# Side-chain changes in a nanobody designed against RsfS

The target was ribosomal silencing factor RsfS from a Bacillota bacterium.

Target sequence: MENSAQRGAKVAARAADWRKAEDVLILKMPEIMADTEYFVICSAPTDVQVRAIVNSITGAMADEGFEILRHEGRGTTNWVLLDYGNVVVHVFLEEDRRYYDLERLWADAERIAWA

Starting nanobody, numbered sequentially along the chain: QVQLVESGGGLVQAGDSLRLSCAASGLTTNKYIMGWFRQAPGREREFVASINLERGSTYGTDSVKGRFAISRDNAKNTMYLQMNSLKPEDTAVYYCAAYPSRNVSGLFDYWGQGTQVTVSS

Modelled complex:
Amino acid sequence: MENSAQRGAKVAARAADWRKAEDVLILKMPEIMADTEYFVICSAPTDVQVRAIVNSITGAMADEGFEILRHEGRGTTNWVLLDYGNVVVHVFLEEDRRYYDLERLWADAERIAWA
Amino acid sequence: QVQLVESGGGLVQAGDSLRLSCAASGLTTNKYIMGWFRQAPGREREFVASINLERGSTYGTDSVKGRFAISRDNAKNTMYLQMNSLKPEDTAVYYCAAYPSRNVSGLFDYWGQGTQVTVSS
Repeated sequence: MENSAQRGAKVAARAADWRKAEDVLILKMPEIMADTEYFVICSAPTDVQVRAIVNSITGAMADEGFEILRHEGRGTTNWVLLDYGNVVVHVFLEEDRRYYDLERLWADAERIAWA
Repeated sequence: QVQLVESGGGLVQAGDSLRLSCAASGLTTNKYIMGWFRQAPGREREFVASINLERGSTYGTDSVKGRFAISRDNAKNTMYLQMNSLKPEDTAVYYCAAYPSRNVSGLFDYWGQGTQVTVSS
């Protein structure tokens, strides 16, 4: 039933939510995204909050045994990308989330309940 | 340098079909995602369909499912969009776009100049 990727996506989402991330969602990515099964997307209004959310996610994922493969946007707050292979986590500053509008690009992807 | 050139647009009547082509140059591998976007006047650009060149898998929006089909010819590094049962609301400039598969952001890096499709009632 629950595969490792879906479990990881929920760990990330709950860690983000625990640190009060906004509009936390999980998308089940279509097969076109070959190796990525889930996006986790969230945002925050300030750079301090973005950093806190990123730290919460990375800590929780490590505690659950998920290895981070890439950490893009290190030292920035506009768009931080945490690549765990089958799960990719996007933490945005609120206005950059609206600008890039990743979830509208993938609007027909299935949204996974996580709470 | 990846360059994308669209062709095949034009003026057609509602119910007609058109086939758009996107010729890609500068691709050193087939490890790319290619896609079609469209933008009607006064509206935001919207995603239409995409294809993984290496694997052949596709993804398209619900608004065009059953009417549009995306395909590829890797020997020519060309992507196609077959548009059937065209409606006036399909009128837009259609853009080809691409990104390397290793780019996990899901955003398209390379864009063509666009080709106009006009569907009259």

All structures and binding outcomes were computed predictions, not measurements.

## Step 1: Y59F + Y99M

Incorporating Y59F + Y99M was predicted to boost affinity. In CDR2, F59 kept the tyrosine's packing against target P30, I32 and W106 and also reached target D108. In CDR3, Y99 had only grazed target M33 and W106, whereas M99 packed against both, perhaps because flexible methionine fitted this nonpolar surface better. Binder I33 also gained contact with target M33. Although binder R55 lost its salt bridge to target D35 and binder F108 left target L105, the pair was carried forward, with neither change tested alone.

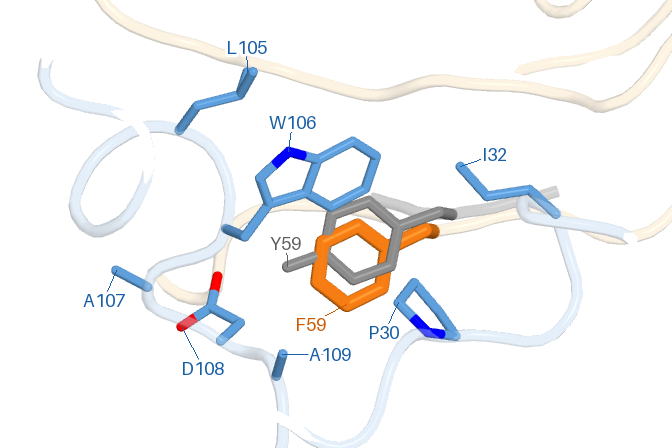
Y59F with target P30, I32, W106 and D108, showing the old side chain in gray, the new one in orange and target residues in blue. These views use one predicted model apiece and draw its polar contacts as dashes; the text follows the consensus of the predictions, so the two can differ.

## Step 2: V104P

Under V104P, predicted affinity for the target went up. This CDR3 residue still packed against target strand residues L81 and V88, and its backbone now hydrogen-bonded to target H90. Binder R102 gained a salt bridge to target D83 and a hydrogen bond to the target G85 backbone, while binder R55 regained its salt bridge. Proline restricts backbone rotation and may have held the loop in a suitable shape. This design became the parent.

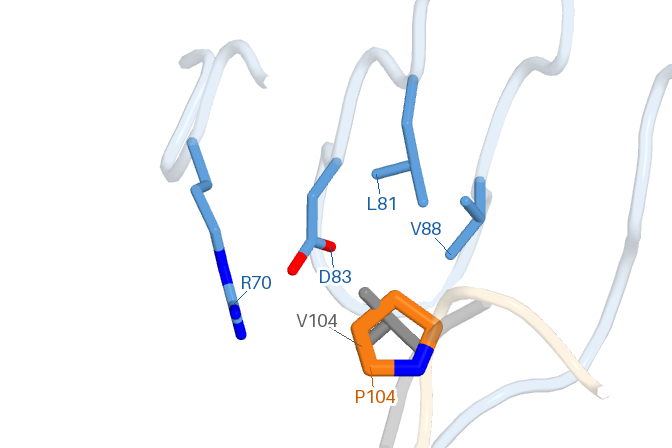
V104P with target R70, L81, D83 and V88.

## Step 3: N30L + I33T

Carrying N30L + I33T in CDR1, the binder was expected to bind better than the parent. Position 30 made no steady target contact before or after. I33 had packed against target I32 and M33; T33 gave up the methionine contact but kept the isoleucine packing and hydrogen-bonded to its backbone. Threonine can serve both purposes through its methyl and hydroxyl groups, although its contribution was not isolated. Both changes entered the parent.

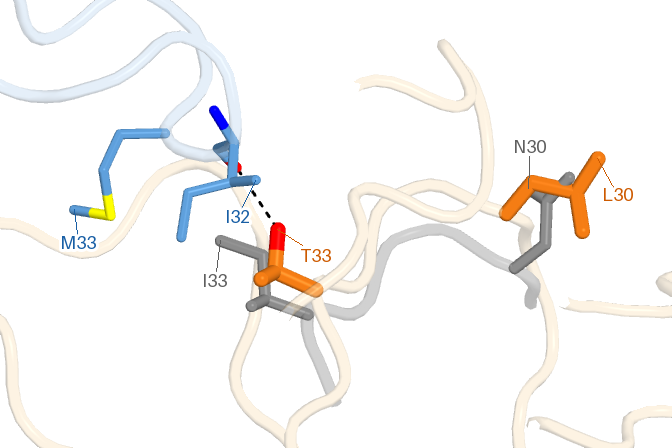
N30L + I33T with target I32 and M33.

## Step 4: F59K + R102Q

Per the model, F59K + R102Q probably impaired recognition of the target severely. No reliable binding mode emerged, so the new contacts could not be assessed. Lysine put a charge where F59 had met the largely nonpolar target P30, I32 and W106, and neutral glutamine could not reproduce the salt bridge from binder R102 to target D83. Either might have contributed, and the pair was dropped.

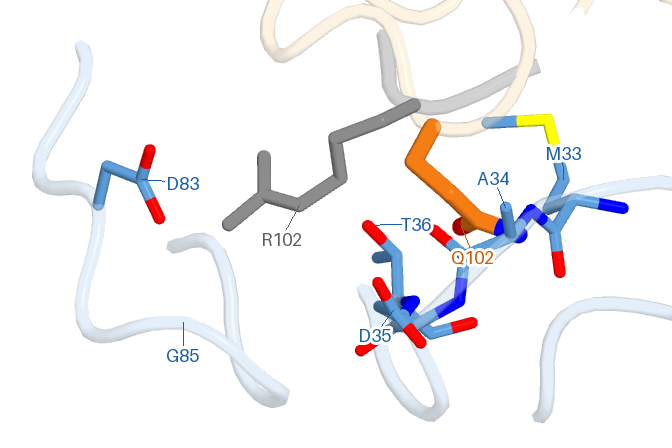
R102Q, laid onto the parent's pose, with target D35, T36, D83 and G85.

## Step 5: R102G

Incorporating R102G was predicted to reduce affinity sharply. The CDR3 arginine had paired with target D83 and both packed against and hydrogen-bonded to target G85. Glycine made only a backbone hydrogen bond to target T36, which apparently did not compensate in this loop sequence. The parent was retained.

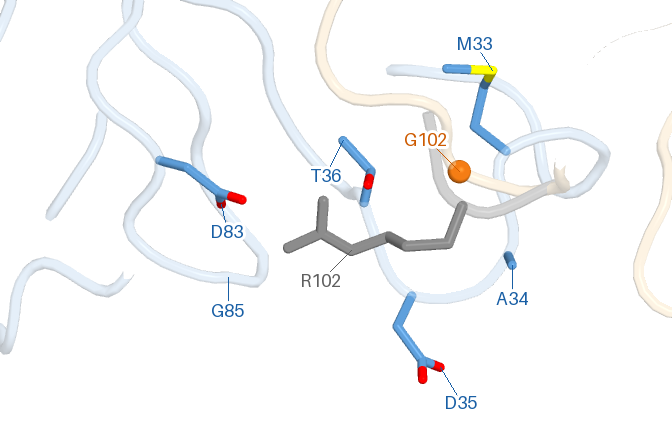
R102G with target T36, D83 and G85.

## Step 6: R55S + S101T

Under R55S + S101T, computed affinity went down. CDR2 residue R55 had by now only brushed target E31, A34 and D35, and serine made no steady contact. In CDR3, T101 kept the serine's backbone-to-backbone hydrogen bond with target A34 and added packing there, but binder N52 lost its bond to the target I32 backbone. That loss may have mattered, though it could not be assigned to either change. Neither was kept.

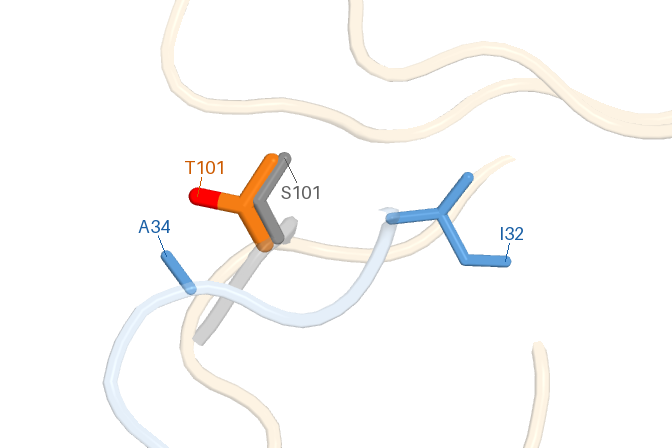
S101T with target I32 and A34.

## Step 7: S101T + R102G

Carrying S101T + R102G, the binder was predicted to bind about as well as the parent. T101 packed against target M33 in place of the backbone bond to target A34, and G102 again exchanged the target D83 and G85 contacts for a backbone bond to target T36. The contacts did not explain why R102G was tolerated here after its large cost alone; the adjacent changes may have let the loop settle differently. The parent stayed in place.

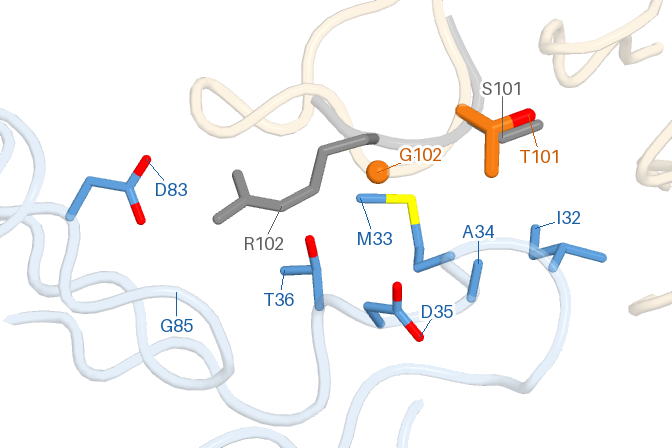
S101T + R102G with target M33, A34, T36, D83 and G85.

## Step 8: S101T

Per the model, S101T alone probably impaired recognition of the target. Its backbone bond to target A34 persisted, so the contacts offered no clear cause. Threonine's branch may have been awkward beside binder R102 yet acceptable beside glycine. The effects at these positions were evidently not additive, and serine was retained.

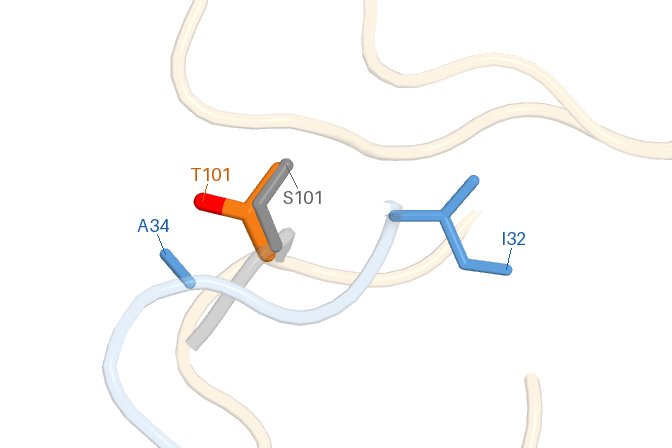
S101T with target I32 and A34.

## Step 9: N103L + G106Y

Incorporating N103L + G106Y in CDR3 was expected to reduce affinity greatly, and the complex could not be placed with confidence. In the parent, N103 had lightly touched target M33 and F39, and the G106 backbone had hydrogen-bonded to target W106. Glycine permits tight approaches and backbone angles that tyrosine may not have accommodated, but the leucine could also have been responsible. The pair was discarded.

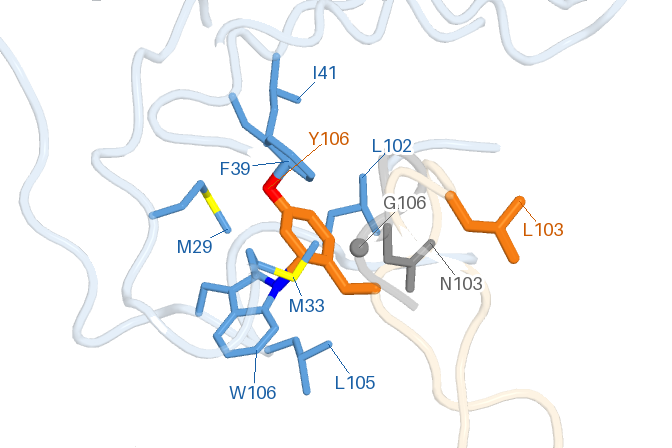
N103L + G106Y with target M33, F39, L105 and W106.

## Step 10: S101I

Under S101I, predicted affinity fell steeply. Isoleucine kept the backbone bond to target A34 and added packing against it. Further along CDR3, however, R102 lost its hydrogen bond to target G85 and L107 lost contact with target Y100. A larger branched side chain may have displaced the loop, outweighing the local gain. The change was not adopted.

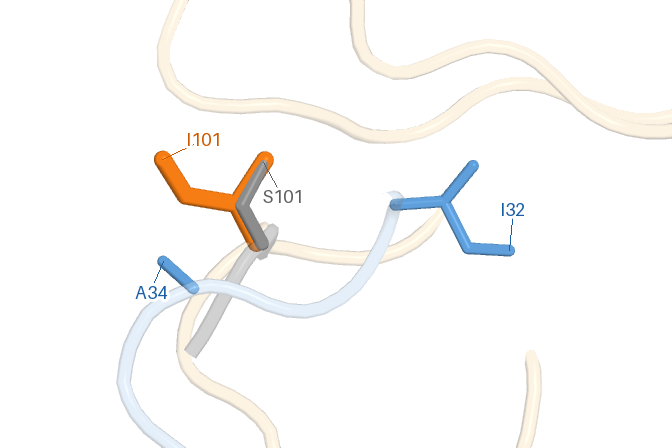
S101I with target I32 and A34.

## Step 11: S101A + G106D

Carrying S101A + G106D, the binder was predicted to bind far worse than the parent, with no dependable docked arrangement. Both original residues had bonded through their backbones, S101 to target A34 and G106 to target W106. Alanine removed a hydroxyl, while aspartate introduced bulk and charge near an aromatic surface. A second poor result on replacing G106 suggested a need for glycine, but both came from paired changes. The parent was unchanged.

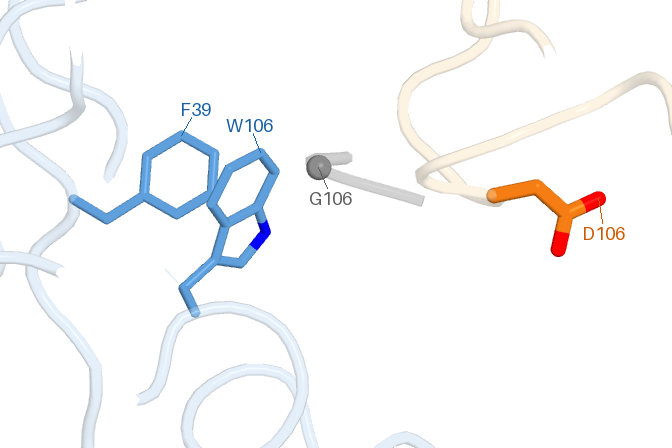
G106D, laid onto the parent's pose, with target F39 and W106.

## Step 12: N52V + P104H

Per the model, N52V + P104H probably caused a large loss of recognition, and the binder's placement was uncertain. In CDR2, valine lacked the amide that suited N52 to hydrogen bonding with the target I32 backbone. Histidine replaced the compact proline against target L81, D83 and V88 with a larger polar ring. Their effects could not be separated, and both were rejected.

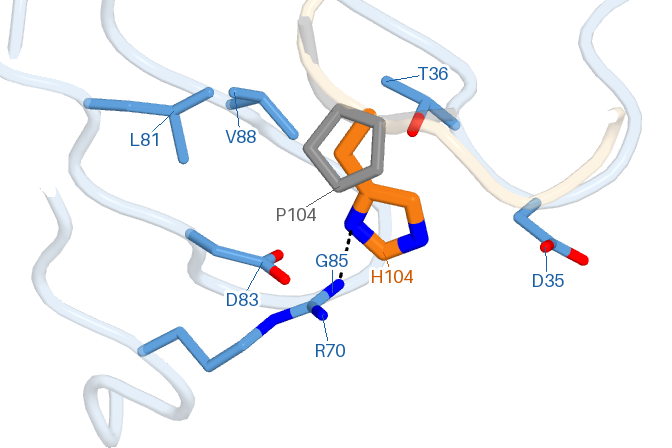
P104H with target L81, D83, G85 and V88.

## Step 13: S101A + P104G

Incorporating S101A + P104G was predicted to lower affinity substantially. A101 lost the backbone bond to target A34 and only skimmed that loop. G104 preserved the bond to target H90 but lost the packing against target L81, D83 and V88, and binder L107 left target Y100. Reduced packing and a looser CDR3 were plausible causes. The parent was kept.

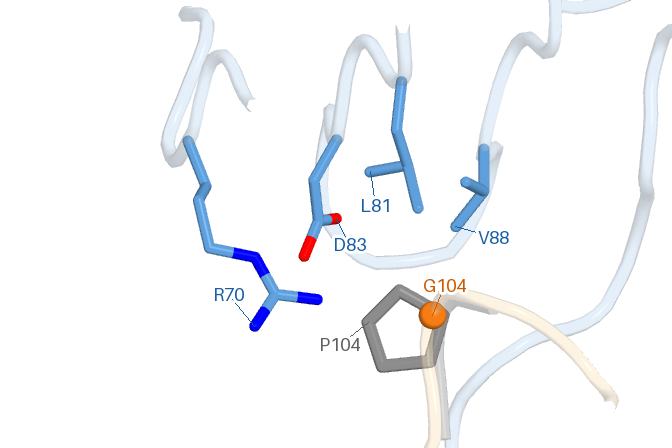
P104G with target R70, L81, D83 and V88.

## Step 14: P104I

Under P104I, modelled affinity went down. Isoleucine covered target L81, D83 and V88 and also reached target R70, but the backbone bond to target H90 disappeared, as did the polar links from binder R102 to target D83 and G85. Loop geometry thus appeared to matter more than broader packing, and proline was retained.

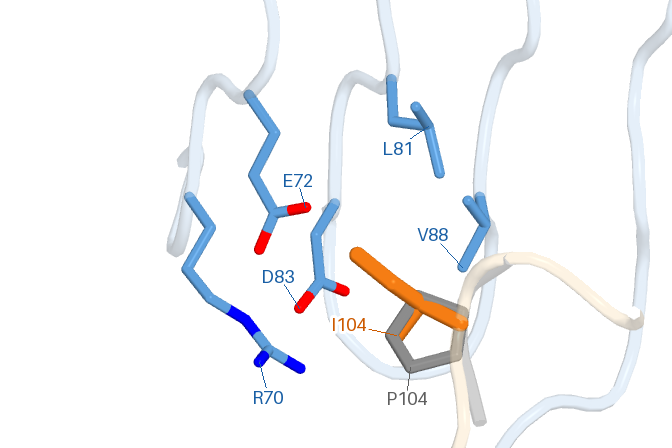
P104I with target R70, L81, D83 and V88.

## Step 15: N52D + P104R

Carrying N52D + P104R, the binder was expected to bind much worse than the parent. D52 lost the bond to the target I32 backbone, consistent with aspartate's lack of a side-chain donor. R104 of the binder formed a salt bridge with target D83 and hydrogen bonds to target T36 and G85, but gave up target V88 and H90. Binder L107 and F108 gained packing, whereas binder T33 and M99 lost theirs on target I32 and W106, respectively. The new contacts apparently did not offset the losses, and the pair was set aside.

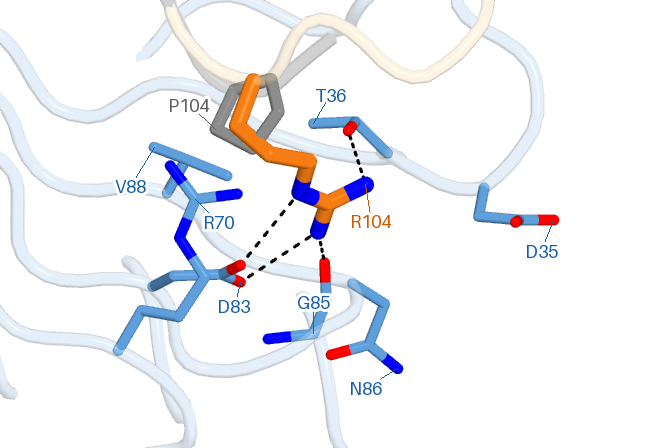
P104R with target T36, D83, G85 and V88.

## Step 16: R55H

Per the model, R55H probably left recognition of the target intact. Arginine had made only glancing contact with target E31, A34 and D35, and histidine made none that lasted, suggesting that this CDR2 position contributed little in the parent. With no gain, the change was not carried forward.

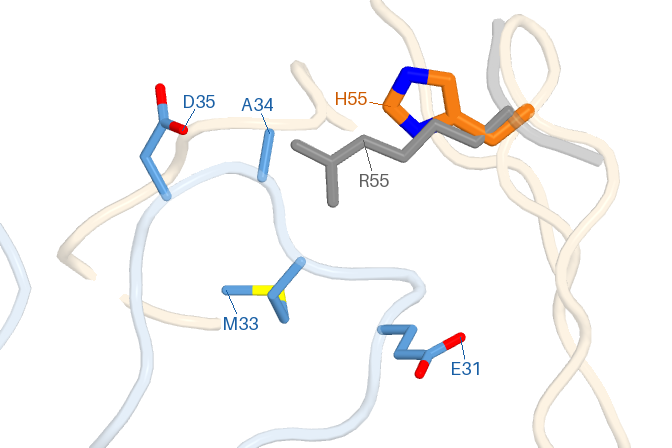
R55H with target E31, A34 and D35.

## Step 17: T33I + P104V

Incorporating T33I + P104V, which restored the starting residues, was predicted to reduce affinity. Binder I33 regained packing on target M33 but lost the bond to the target I32 backbone. V104 kept target L81 and V88 but lost D83 and H90, and binder R102 again lost its polar links to target D83 and G85. This largely reversed the contact gains of steps 2 and 3, and the parent stood.

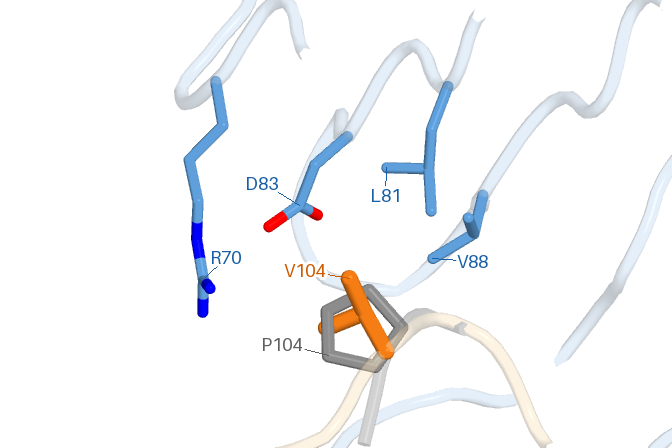
P104V with target R70, L81, D83 and V88.

## Final design and target preferences

The best design came from step 3 and carried N30L + I33T + Y59F + Y99M + V104P. It was predicted to bind far better than the starting nanobody, with a confidently modelled interface.

Final sequence: QVQLVESGGGLVQAGDSLRLSCAASGLTTLKYTMGWFRQAPGREREFVASINLERGSTFGTDSVKGRFAISRDNAKNTMYLQMNSLKPEDTAVYYCAAMPSRNPSGLFDYWGQGTQVTVSS

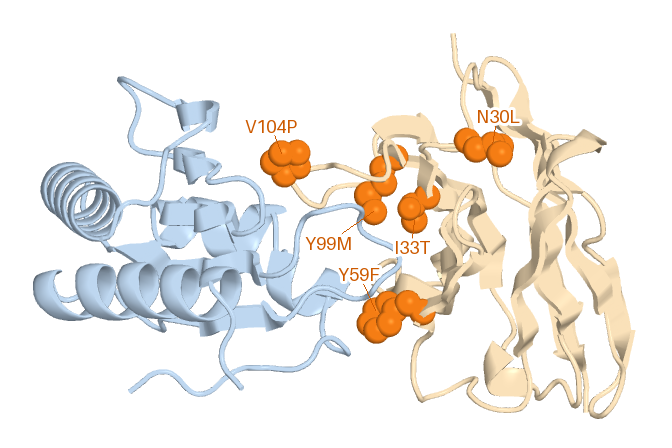
The final complex, with the target in pale blue, the binder in pale orange and side chains that differ from the start as orange spheres.

The predictions favored nonpolar packing against the target's P30–M33 loop and W106, supplied by binder F59 and M99, alongside polar side chains able to bond to the target I32 backbone, supplied by binder T33 and N52. Support for these residues came from paired changes. Binder L107 on target W79, Y100 and L102, framework F37 on target L105 and the framework E44 salt bridge to target R104 extended the interface but were never varied.

In CDR3, the predictions favored a small serine at 101 against the target A34 backbone, a long, positively charged arginine at 102 for target D83 and G85, proline at 104 against target L81 and V88, and, less certainly, glycine at 106 beside target W106. They disfavored replacing the proline, removing the arginine alone or putting branched residues at 101, although S101T + R102G together was tolerated. Extra local contacts did not improve predicted binding when they came at the expense of the hydrogen bonds holding these loops against the target.